The binder, an antibody Fv, covered a largely helical surface of its target, where acidic side chains and arginines lay beside a small nonpolar patch. The target sequence came from ClpB, the ATP-dependent Clp protease ATP-binding subunit from Bacillota, and may represent a single domain. All structures and outcomes here were computed, not measured.

Target sequence: MKLFRIQSKEEKRLDEIIGRLQMNLSNNYKDSAQANLAELRETYDEMCSQGKLKEKPKTEYGLKLAVYAEKLKGYSHKDQKPYWH

Starting design: VH: EVQLVQSGAEVKKPGASVKVSCKASGYSFIKYKMHWVRQAPGQGLEWIGGIWPTSDYTKYRQKFQGRVTMTADTSTSTVYMELSSLRSEDTAVYYCARRNSVDTIGGGIFRIDVWGQGTLVTVSS VL: DVQVTQSPSSLSASVGDRVTITCRSSQSLQVGVGQNRLSWYLHKPGKAPQLLIYEASNRESGVPDRFSGSGSGTDFTLTISSLQPEDFATYYCMQIRFTPKTFGQGTKVEIK

Predicted starting complex, target first:
Amino acid sequence: MKLFRIQSKEEKRLDEIIGRLQMNLSNNYKDSAQANLAELRETYDEMCSQGKLKEKPKTEYGLKLAVYAEKLKGYSHKDQKPYWH
Amino acid sequence: EVQLVQSGAEVKKPGASVKVSCKASGYSFIKYKMHWVRQAPGQGLEWIGGIWPTSDYTKYRQKFQGRVTMTADTSTSTVYMELSSLRSEDTAVYYCARRNSVDTIGGGIFRIDVWGQGTLVTVSS
Amino acid sequence: DVQVTQSPSSLSASVGDRVTITCRSSQSLQVGVGQNRLSWYLHKPGKAPQLLIYEASNRESGVPDRFSGSGSGTDFTLTISSLQPEDFATYYCMQIRFTPKTFGQGTKVEIK
Repeated sequence: MKLFRIQSKEEKRLDEIIGRLQMNLSNNYKDSAQANLAELRETYDEMCSQGKLKEKPKTEYGLKLAVYAEKLKGYSHKDQKPYWH
Repeated sequence: EVQLVQSGAEVKKPGASVKVSCKASGYSFIKYKMHWVRQAPGQGLEWIGGIWPTSDYTKYRQKFQGRVTMTADTSTSTVYMELSSLRSEDTAVYYCARRNSVDTIGGGIFRIDVWGQGTLVTVSS
Repeated sequence: DVQVTQSPSSLSASVGDRVTITCRSSQSLQVGVGQNRLSWYLHKPGKAPQLLIYEASNRESGVPDRFSGSGSGTDFTLTISSLQPEDFATYYCMQIRFTPKTFGQGTKVEIK
């Protein structure tokens, strides 16, 4: 028997942004991934300020933001090729 | 240099629509959110809405919901704002403005730093 | 909607005066330690608004150091330490923590 997962409207919105972020990271589209991270941060912060996230999802998405922020810091070193002309 | 260049002034009748363009140059267009702000004569600044060019995700101030549409064309680095069912109180200077952002583990820094020159829209009978 | 209220609505001043403008938000604009989603703009007729201060206290590149911002949470201040002729304008605070984004009603700084 499969378990049904019930996501809030807020969690579905955050997951949609994360999905786009993950796709752009996997394709090495740095500027698009950084745009997705900024969108995710803004959306998460607004939801928290309005009391729209319960404590468990608030913690889970907060951790995801921290992970992606760290990934995008290190991303620039891997994705840039030196130009030796 | 970073620039936002808007389309020229418009004169419209009540009930018409207007579409204002905002062409970006000098930066990575897809990286930054774009906002629209207006100022009616003798009034302060009023936020209309914003768009993420990468996703076409939009948010509008409630009073404009149903009358405003914002779109982005990444191939030309251009954002558009269309306002329909124009009224005399829609007479204003309309600005596009870029939101700069740097995300950090601790939260990020957000500012609206670059503005277009403005587009006067006049709605009169 | 989050209200941001400026004080005063207008003032008259002379070149060289210290000018203080306040902005009070109906809800906290703080999102982290030292991070407040509040900016200050200078606006002259016929010109685009110019960013002066972002995140409550950070001066934008190229803005003279006579402009400073302070405050946190709900109460914010823009200070012009020695008013110059080019500083006669209308000043706005803007909050961007909440949607809709909102401006103060403006403070017109006029020559005495």

Numbering runs sequentially along each chain rather than by an antibody scheme, and binder residues are labelled heavy or light. At the start, heavy CDR1 lay against target Asp31 and Gln34, and heavy Trp52 covered target Ala38 and Glu39. Heavy Lys33, heavy Arg99 and light Lys101 formed salt bridges with target Glu42, while heavy Asp103 paired with target Arg41. Light CDR3 also reached target Glu46 and Ser49.

## Heavy position 99

With glutamine in place of heavy Arg99, in CDR3, predicted affinity rose. The arginine's salt bridge to target Glu42 gave way to a faint contact, but the pose shifted, bringing heavy Thr54 against target Ala35 and letting heavy Ser55 hydrogen-bond to target Glu39. With lysines already around that Glu42, the arginine's charge may have been dispensable. This mutant became the working design.

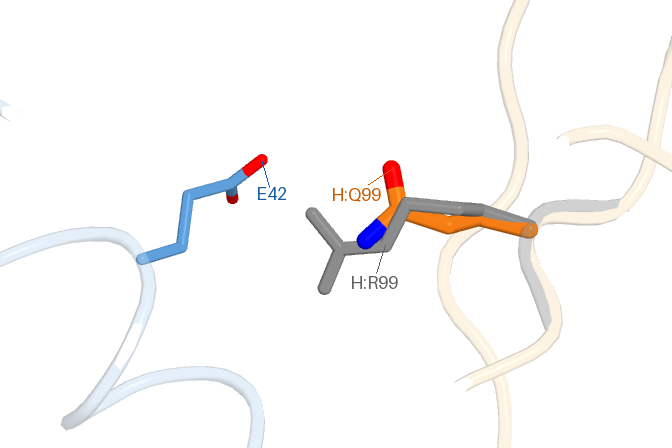
Glutamine (orange) in place of heavy Arg99 (gray) is shown by target Glu42 (blue), with the old binder laid onto the new pose. In every panel, a dashed line is a polar contact in that particular model; the text counts only contacts that most of the models share.

## Light position 99

Leucine in place of light Thr99, in CDR3, left the ranking about level and was not kept. Hydrogen bonds to target Glu46 were exchanged for packing against target Glu46 and Gln50. Light Lys101 gained a salt bridge to that glutamate, while heavy Thr54 lost target Ala35, so gains and losses may have cancelled.

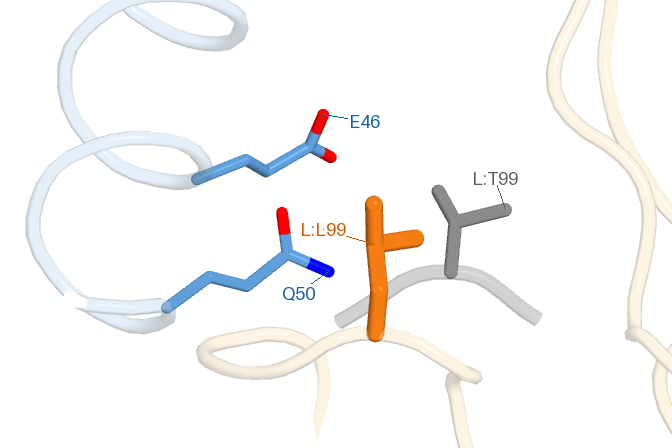
Leucine in place of light Thr99 is shown with target Glu46 and Gln50.

## Heavy position 111

The mutant with serine in place of heavy Arg111 ranked about the same as the working design. Although the pose shifted, neither residue at this CDR3 position held a steady contact with the target. The arginine stayed.

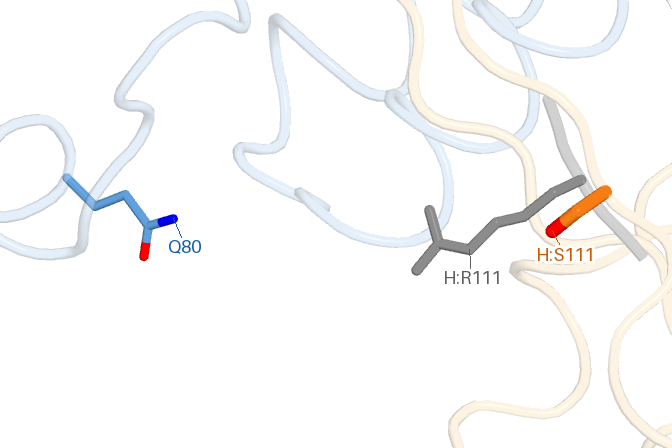
Serine in place of heavy Arg111 appears with target Gln80.

## Heavy position 54

Alanine in place of heavy Thr54, in CDR2, was superior by the score. Threonine had rested on target Ala35, which alanine only grazed. Elsewhere, heavy Ile105 gained packing against target Glu70, and heavy Ile30 lost target Ser32. A smaller side chain perhaps let the loops settle more comfortably. The mutation was carried forward.

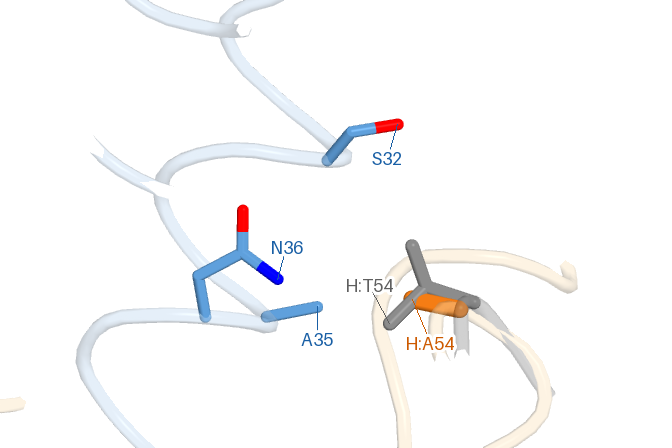
Alanine in place of heavy Thr54 is drawn with target Ser32, Ala35 and Asn36.

## Heavy position 55

With glutamine in place of heavy Ser55, predicted affinity fell sharply. This CDR2 serine had packed against target Arg20 and hydrogen-bonded to target Glu39. The mutant could not be placed reliably on the target, so its contacts were unknown, but a longer side chain may not have fitted where the short hydroxyl did. Serine was retained.

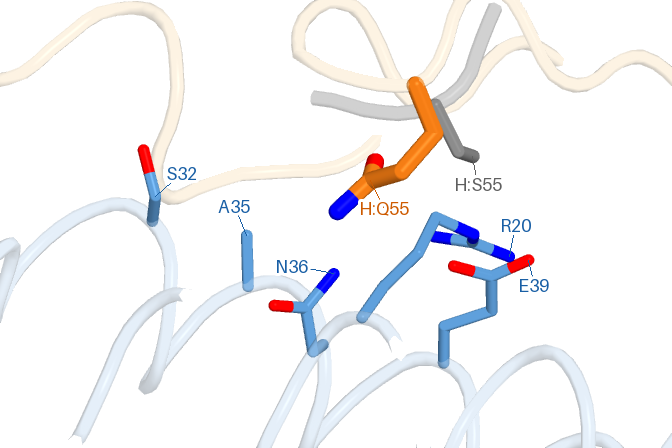
Glutamine in place of heavy Ser55 is shown with target Arg20, Ser32, Ala35, Asn36 and Glu39.

## Heavy position 113

Glutamate in place of heavy Asp113, in CDR3, ranked lower and was dropped. Neither acid engaged the target steadily, and light Lys101 even gained a salt bridge to target Glu42. The contacts did not explain the decline.

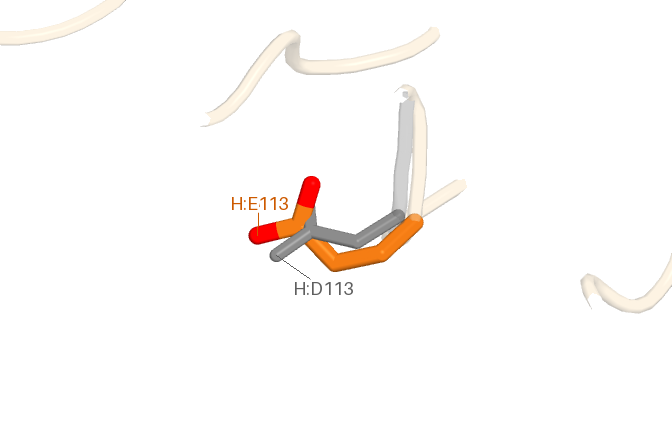
Glutamate in place of heavy Asp113 appears with no target residue near enough to draw.

## Heavy position 55 again

Lysine in place of heavy Ser55 ranked far worse than the working design and was discarded. Serine's contacts with target Arg20 and Glu39 gave way to a complex with no trustworthy arrangement. Lysine might in principle have paired with the glutamate, but it would also have brought positive charge near the arginine. Since neutral glutamine fared badly too, size seemed the likelier shared cause.

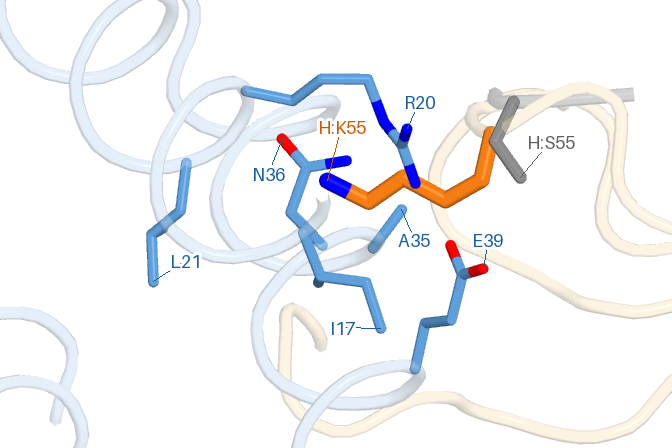
Lysine in place of heavy Ser55 is laid onto the earlier pose, among target residues including Arg20, Asn36 and Glu39.

## Heavy position 52

The mutant carrying proline in place of heavy Trp52 was far inferior by the score. Tryptophan had covered target Ala38 and Glu39 and hydrogen-bonded to target Glu42, whereas the mutant found no dependable placement. Proline lacks both the broad ring and a hydrogen-bond donor, and it may also have distorted CDR2. Tryptophan stayed.

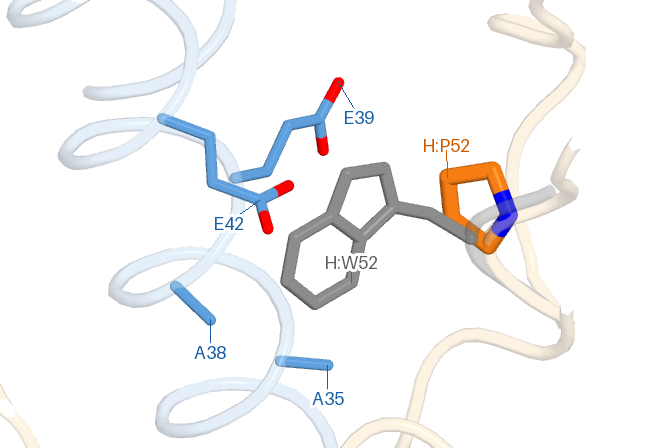
Proline in place of heavy Trp52 is drawn with target Ala35, Ala38, Glu39 and Glu42.

## Heavy position 103

Predicted affinity fell with tyrosine in place of heavy Asp103, in CDR3. Aspartate had packed against target Leu37 and Arg41 and formed a salt bridge with the latter. Tyrosine lay against target Ala38 and Arg41 and hydrogen-bonded to the alanine's backbone, while heavy Thr104 lost its backbone hydrogen bond to target Arg41. The ring may have been too bulky to sit well here, and it was not kept.

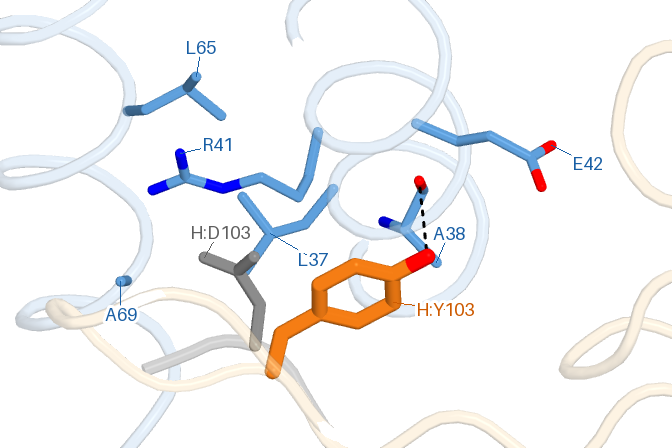
Tyrosine in place of heavy Asp103 appears among target residues including Leu37, Ala38 and Arg41.

## Heavy positions 104 and 114, light position 37

This mutant combined glutamate in place of heavy Thr104, tryptophan in place of heavy Val114 and asparagine in place of light Arg37, and it ranked worse. In heavy CDR3, threonine's backbone hydrogen bond to target Arg41 gave way to a marginal contact with target Lys73, and neither valine nor tryptophan steadily met the target. In light CDR1, a slight contact with target Asp45 disappeared.

The pose shifted, adding hydrogen bonds from the heavy Gly106 backbone to target Arg41 and from light Arg97 to target Ser49. However, heavy Asp103 left target Leu37, and heavy Ile105 left target Glu70. No single mutation could be blamed, and none was kept.

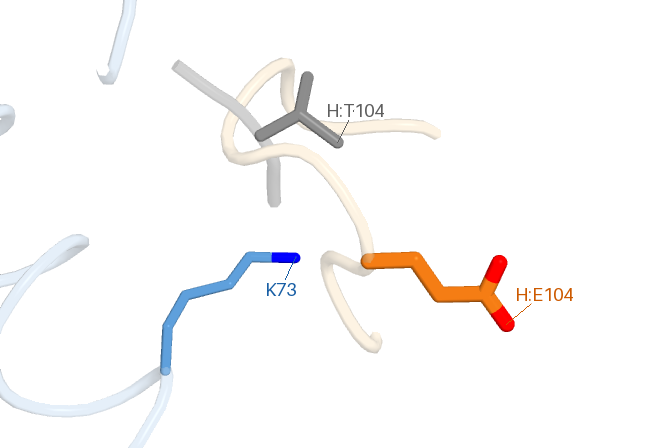
Glutamate in place of heavy Thr104 is shown by target Lys73, with the old binder laid onto the new pose.

## Heavy position 32

Alanine in place of heavy Tyr32, in CDR1, was inferior by the score. Neither residue made a lasting target contact. Heavy Ile30 regained target Ser32, but heavy Thr104 lost its backbone hydrogen bond to target Arg41. The tyrosine, which was retained, may have supported neighbouring loops from within the antibody.

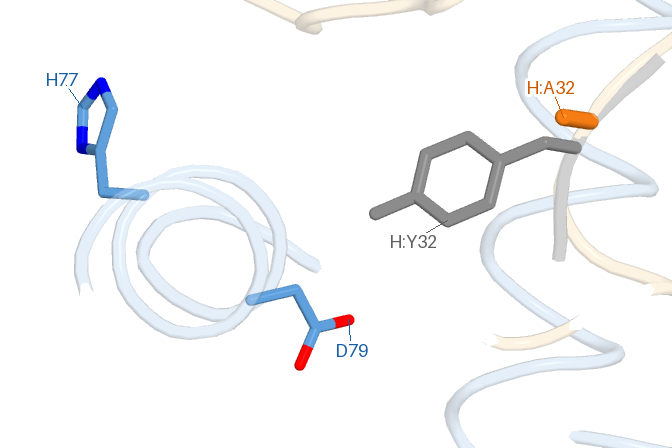
Alanine in place of heavy Tyr32 is drawn with target His77 and Asp79.

## Heavy position 103 again

Valine in place of heavy Asp103 ranked higher and entered the working design. It gave up the salt bridge but packed against target Ala38 as well as Leu37 and Arg41, and light Arg97 gained contact with target Ser49. A compact nonpolar group probably suited this patch, which included the arginine's hydrocarbon stem, better than an acid or a large ring. Heavy Thr104 lost its backbone hydrogen bond here too, so that loss alone was unlikely to explain the result with tyrosine at this position.

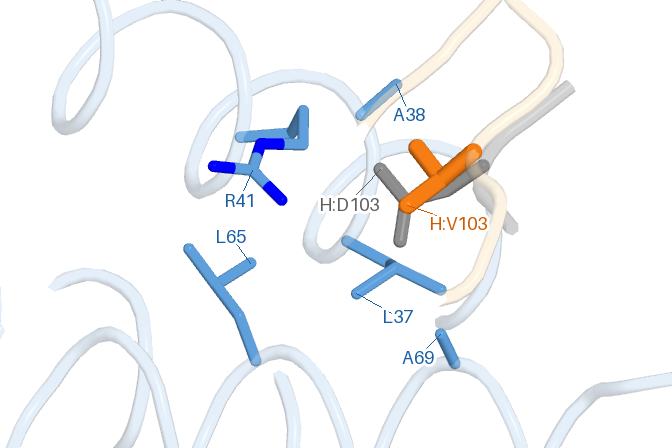
Valine in place of heavy Asp103 is shown with target Leu37, Ala38, Arg41, Leu65 and Ala69.

## Heavy position 57, light positions 97 and 99

With serine in place of heavy Tyr57, leucine in place of light Arg97 and valine in place of light Thr99, predicted affinity rose. In heavy CDR2, tyrosine had leaned on target Arg13, whereas serine hydrogen-bonded to both target Arg13 and Glu39. In light CDR3, leucine kept the packing against target Ser49 and extended it to target Asp45. Valine preserved the backbone hydrogen bond to target Glu46 and replaced threonine's side-chain bond with packing.

The pose also shifted, and heavy Trp52 reached target Ala35. All three mutations were carried forward, although their contributions could not be separated.

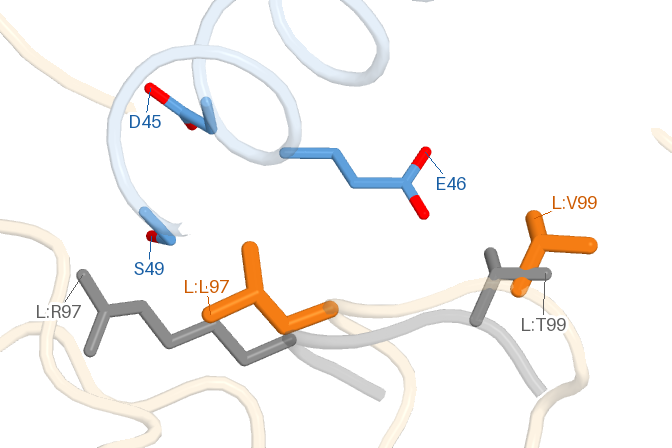
Leucine in place of light Arg97 and valine in place of light Thr99 appear with target Asp45, Glu46 and Ser49.

## Heavy position 105

Methionine in place of heavy Ile105 left predicted affinity essentially unchanged. Both side chains rested against target Glu70, suggesting that this CDR3 contact tolerated either nonpolar shape. The working design kept isoleucine.

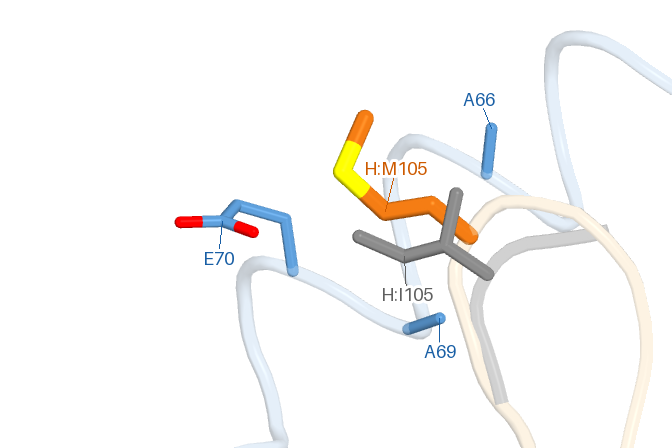
Methionine in place of heavy Ile105 is drawn with target Ala66, Ala69 and Glu70.

## Heavy position 31

Isoleucine in place of heavy Lys31, in CDR1, was comparable by the score and was not adopted. Lysine had lain against target Asp31 and Gln34, and isoleucine kept only the first of these. Neither the positive charge nor the glutamine contact appeared essential.

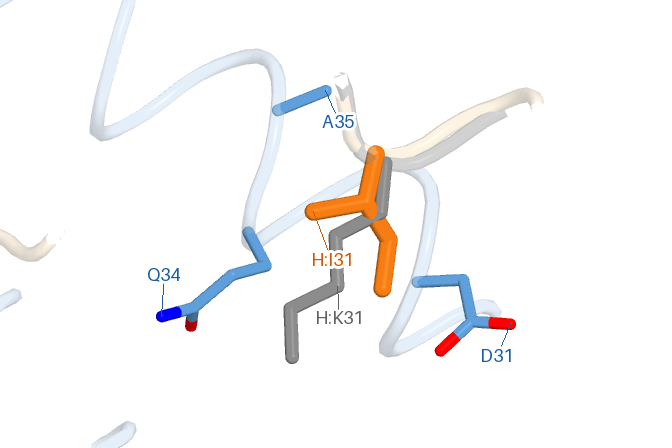
Isoleucine in place of heavy Lys31 is shown with target Asp31, Gln34 and Ala35.

## Heavy position 30

The ranking hardly moved with aspartate in place of heavy Ile30. Packing against target Asp31 loosened into glancing contacts with target Asp31, Ser32 and Ala35. Heavy Ala54 meanwhile settled against target Ser32, which may have compensated. Isoleucine remained.

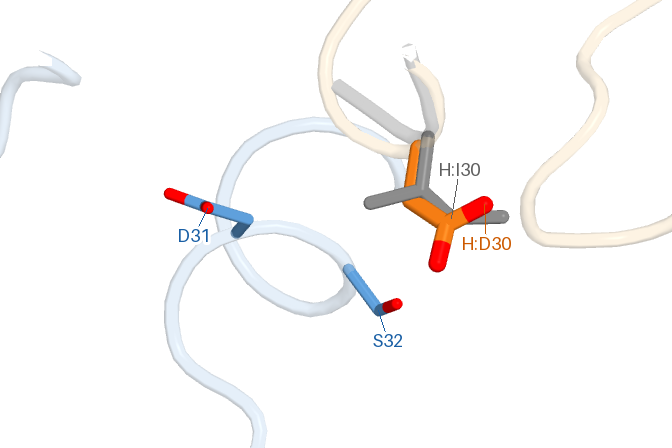
Aspartate in place of heavy Ile30 appears with target Asp31 and Ser32.

## Heavy position 107, light positions 31 and 37

A mutant with isoleucine in place of heavy Gly107, threonine in place of light Val31 and glutamine in place of light Arg37 ranked about level with the working design. Isoleucine, like glycine, only brushed target Arg41. In light CDR1, threonine packed against target Asp45 as valine had, but glutamine lost the salt bridge that arginine had by then formed with it.

Heavy Lys31 gained a hydrogen bond to target Gln34 and heavy Phe110 reached target Ala38, while heavy Trp52 lost target Ala35. These changes may have offset one another, and none of the mutations was kept.

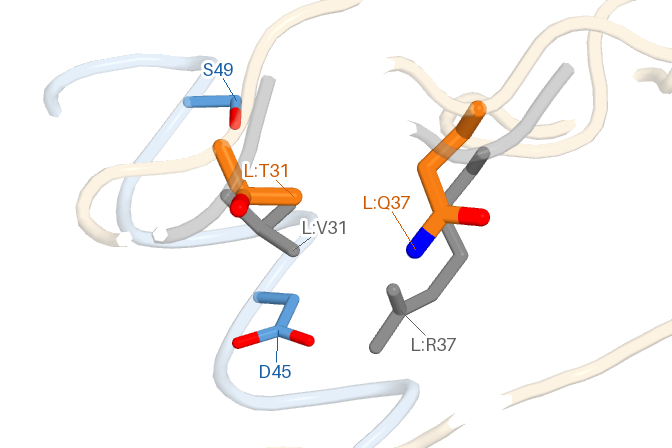
Threonine in place of light Val31 and glutamine in place of light Arg37 are drawn with target Asp45 and Ser49.

## Heavy position 103, light positions 97 and 101

Together, phenylalanine in place of heavy Val103, asparagine in place of light Leu97 and histidine in place of light Lys101 ranked lower. Phenylalanine held target Leu37 and Ala38 but lost target Arg41. Asparagine traded packing against target Asp45 and Ser49 for a hydrogen bond to that serine, and histidine lost lysine's faint contact with target Glu42.

Heavy Phe110 gained target Ala38, while heavy Ile105 came away from target Glu70. The result was consistent with a poor fit for rings at heavy position 103, but did not isolate that effect. The mutant was set aside.

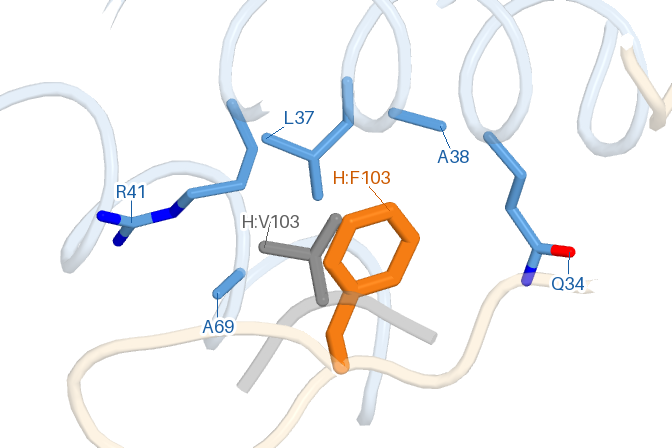
Phenylalanine in place of heavy Val103 is shown with target Gln34, Leu37, Ala38, Arg41 and Ala69.

## What the predictions favored

The best design overall was the working design completed by heavy Ser57, light Leu97 and light Val99, which also carried heavy Ala54, Gln99 and Val103. It ranked far better than the start, and its interface was predicted with confidence.

Final design: VH: EVQLVQSGAEVKKPGASVKVSCKASGYSFIKYKMHWVRQAPGQGLEWIGGIWPASDSTKYRQKFQGRVTMTADTSTSTVYMELSSLRSEDTAVYYCARQNSVVTIGGGIFRIDVWGQGTLVTVSS VL: DVQVTQSPSSLSASVGDRVTITCRSSQSLQVGVGQNRLSWYLHKPGKAPQLLIYEASNRESGVPDRFSGSGSGTDFTLTISSLQPEDFATYYCMQILFVPKTFGQGTKVEIK

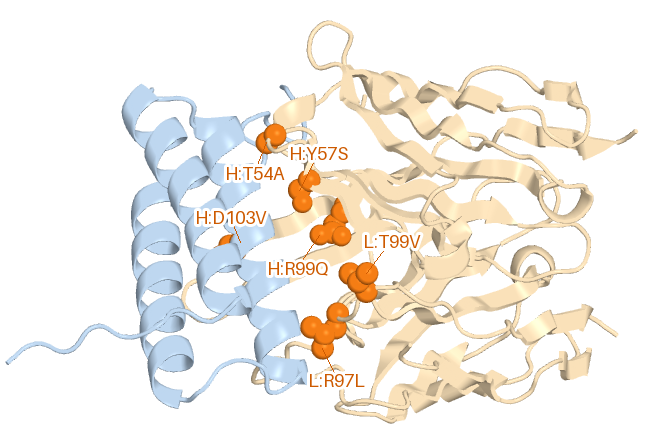
The whole final complex is shown with the target pale blue, the binder pale orange and the side chains that differ from the start as orange spheres.

At the centre of the site, the predictions favored tryptophan at heavy position 52, spread over target Ala35, Ala38 and Glu39, and a compact nonpolar residue at heavy position 103, against target Leu37, Ala38 and Arg41. Target Glu42 took a salt bridge from heavy Lys33 and hydrogen bonds from heavy Trp52 and neutral heavy Gln99, with heavy Phe110 packed alongside. Small side chains suited the rest of the heavy CDR2 contact: alanine at 54, serine at 55 and, on the evidence of a combined mutant, serine at 57.

Nonpolar light Val31, Leu97, Phe98 and Val99 covered the target from Asp45 to Gln50, although none was shown to help alone. Heavy positions 30, 31 and 105 tolerated the substitutes tried.

The predictions argued most strongly against long side chains at heavy position 55 and proline at heavy position 52. They also disfavored a large ring at heavy position 103, and the replacements tried for heavy Tyr32 and Asp113, despite those residues' lack of steady target contact. Charged as this surface was, they did not favor matching every charge, since neutral residues outranked salt-bridging ones at heavy positions 99 and 103.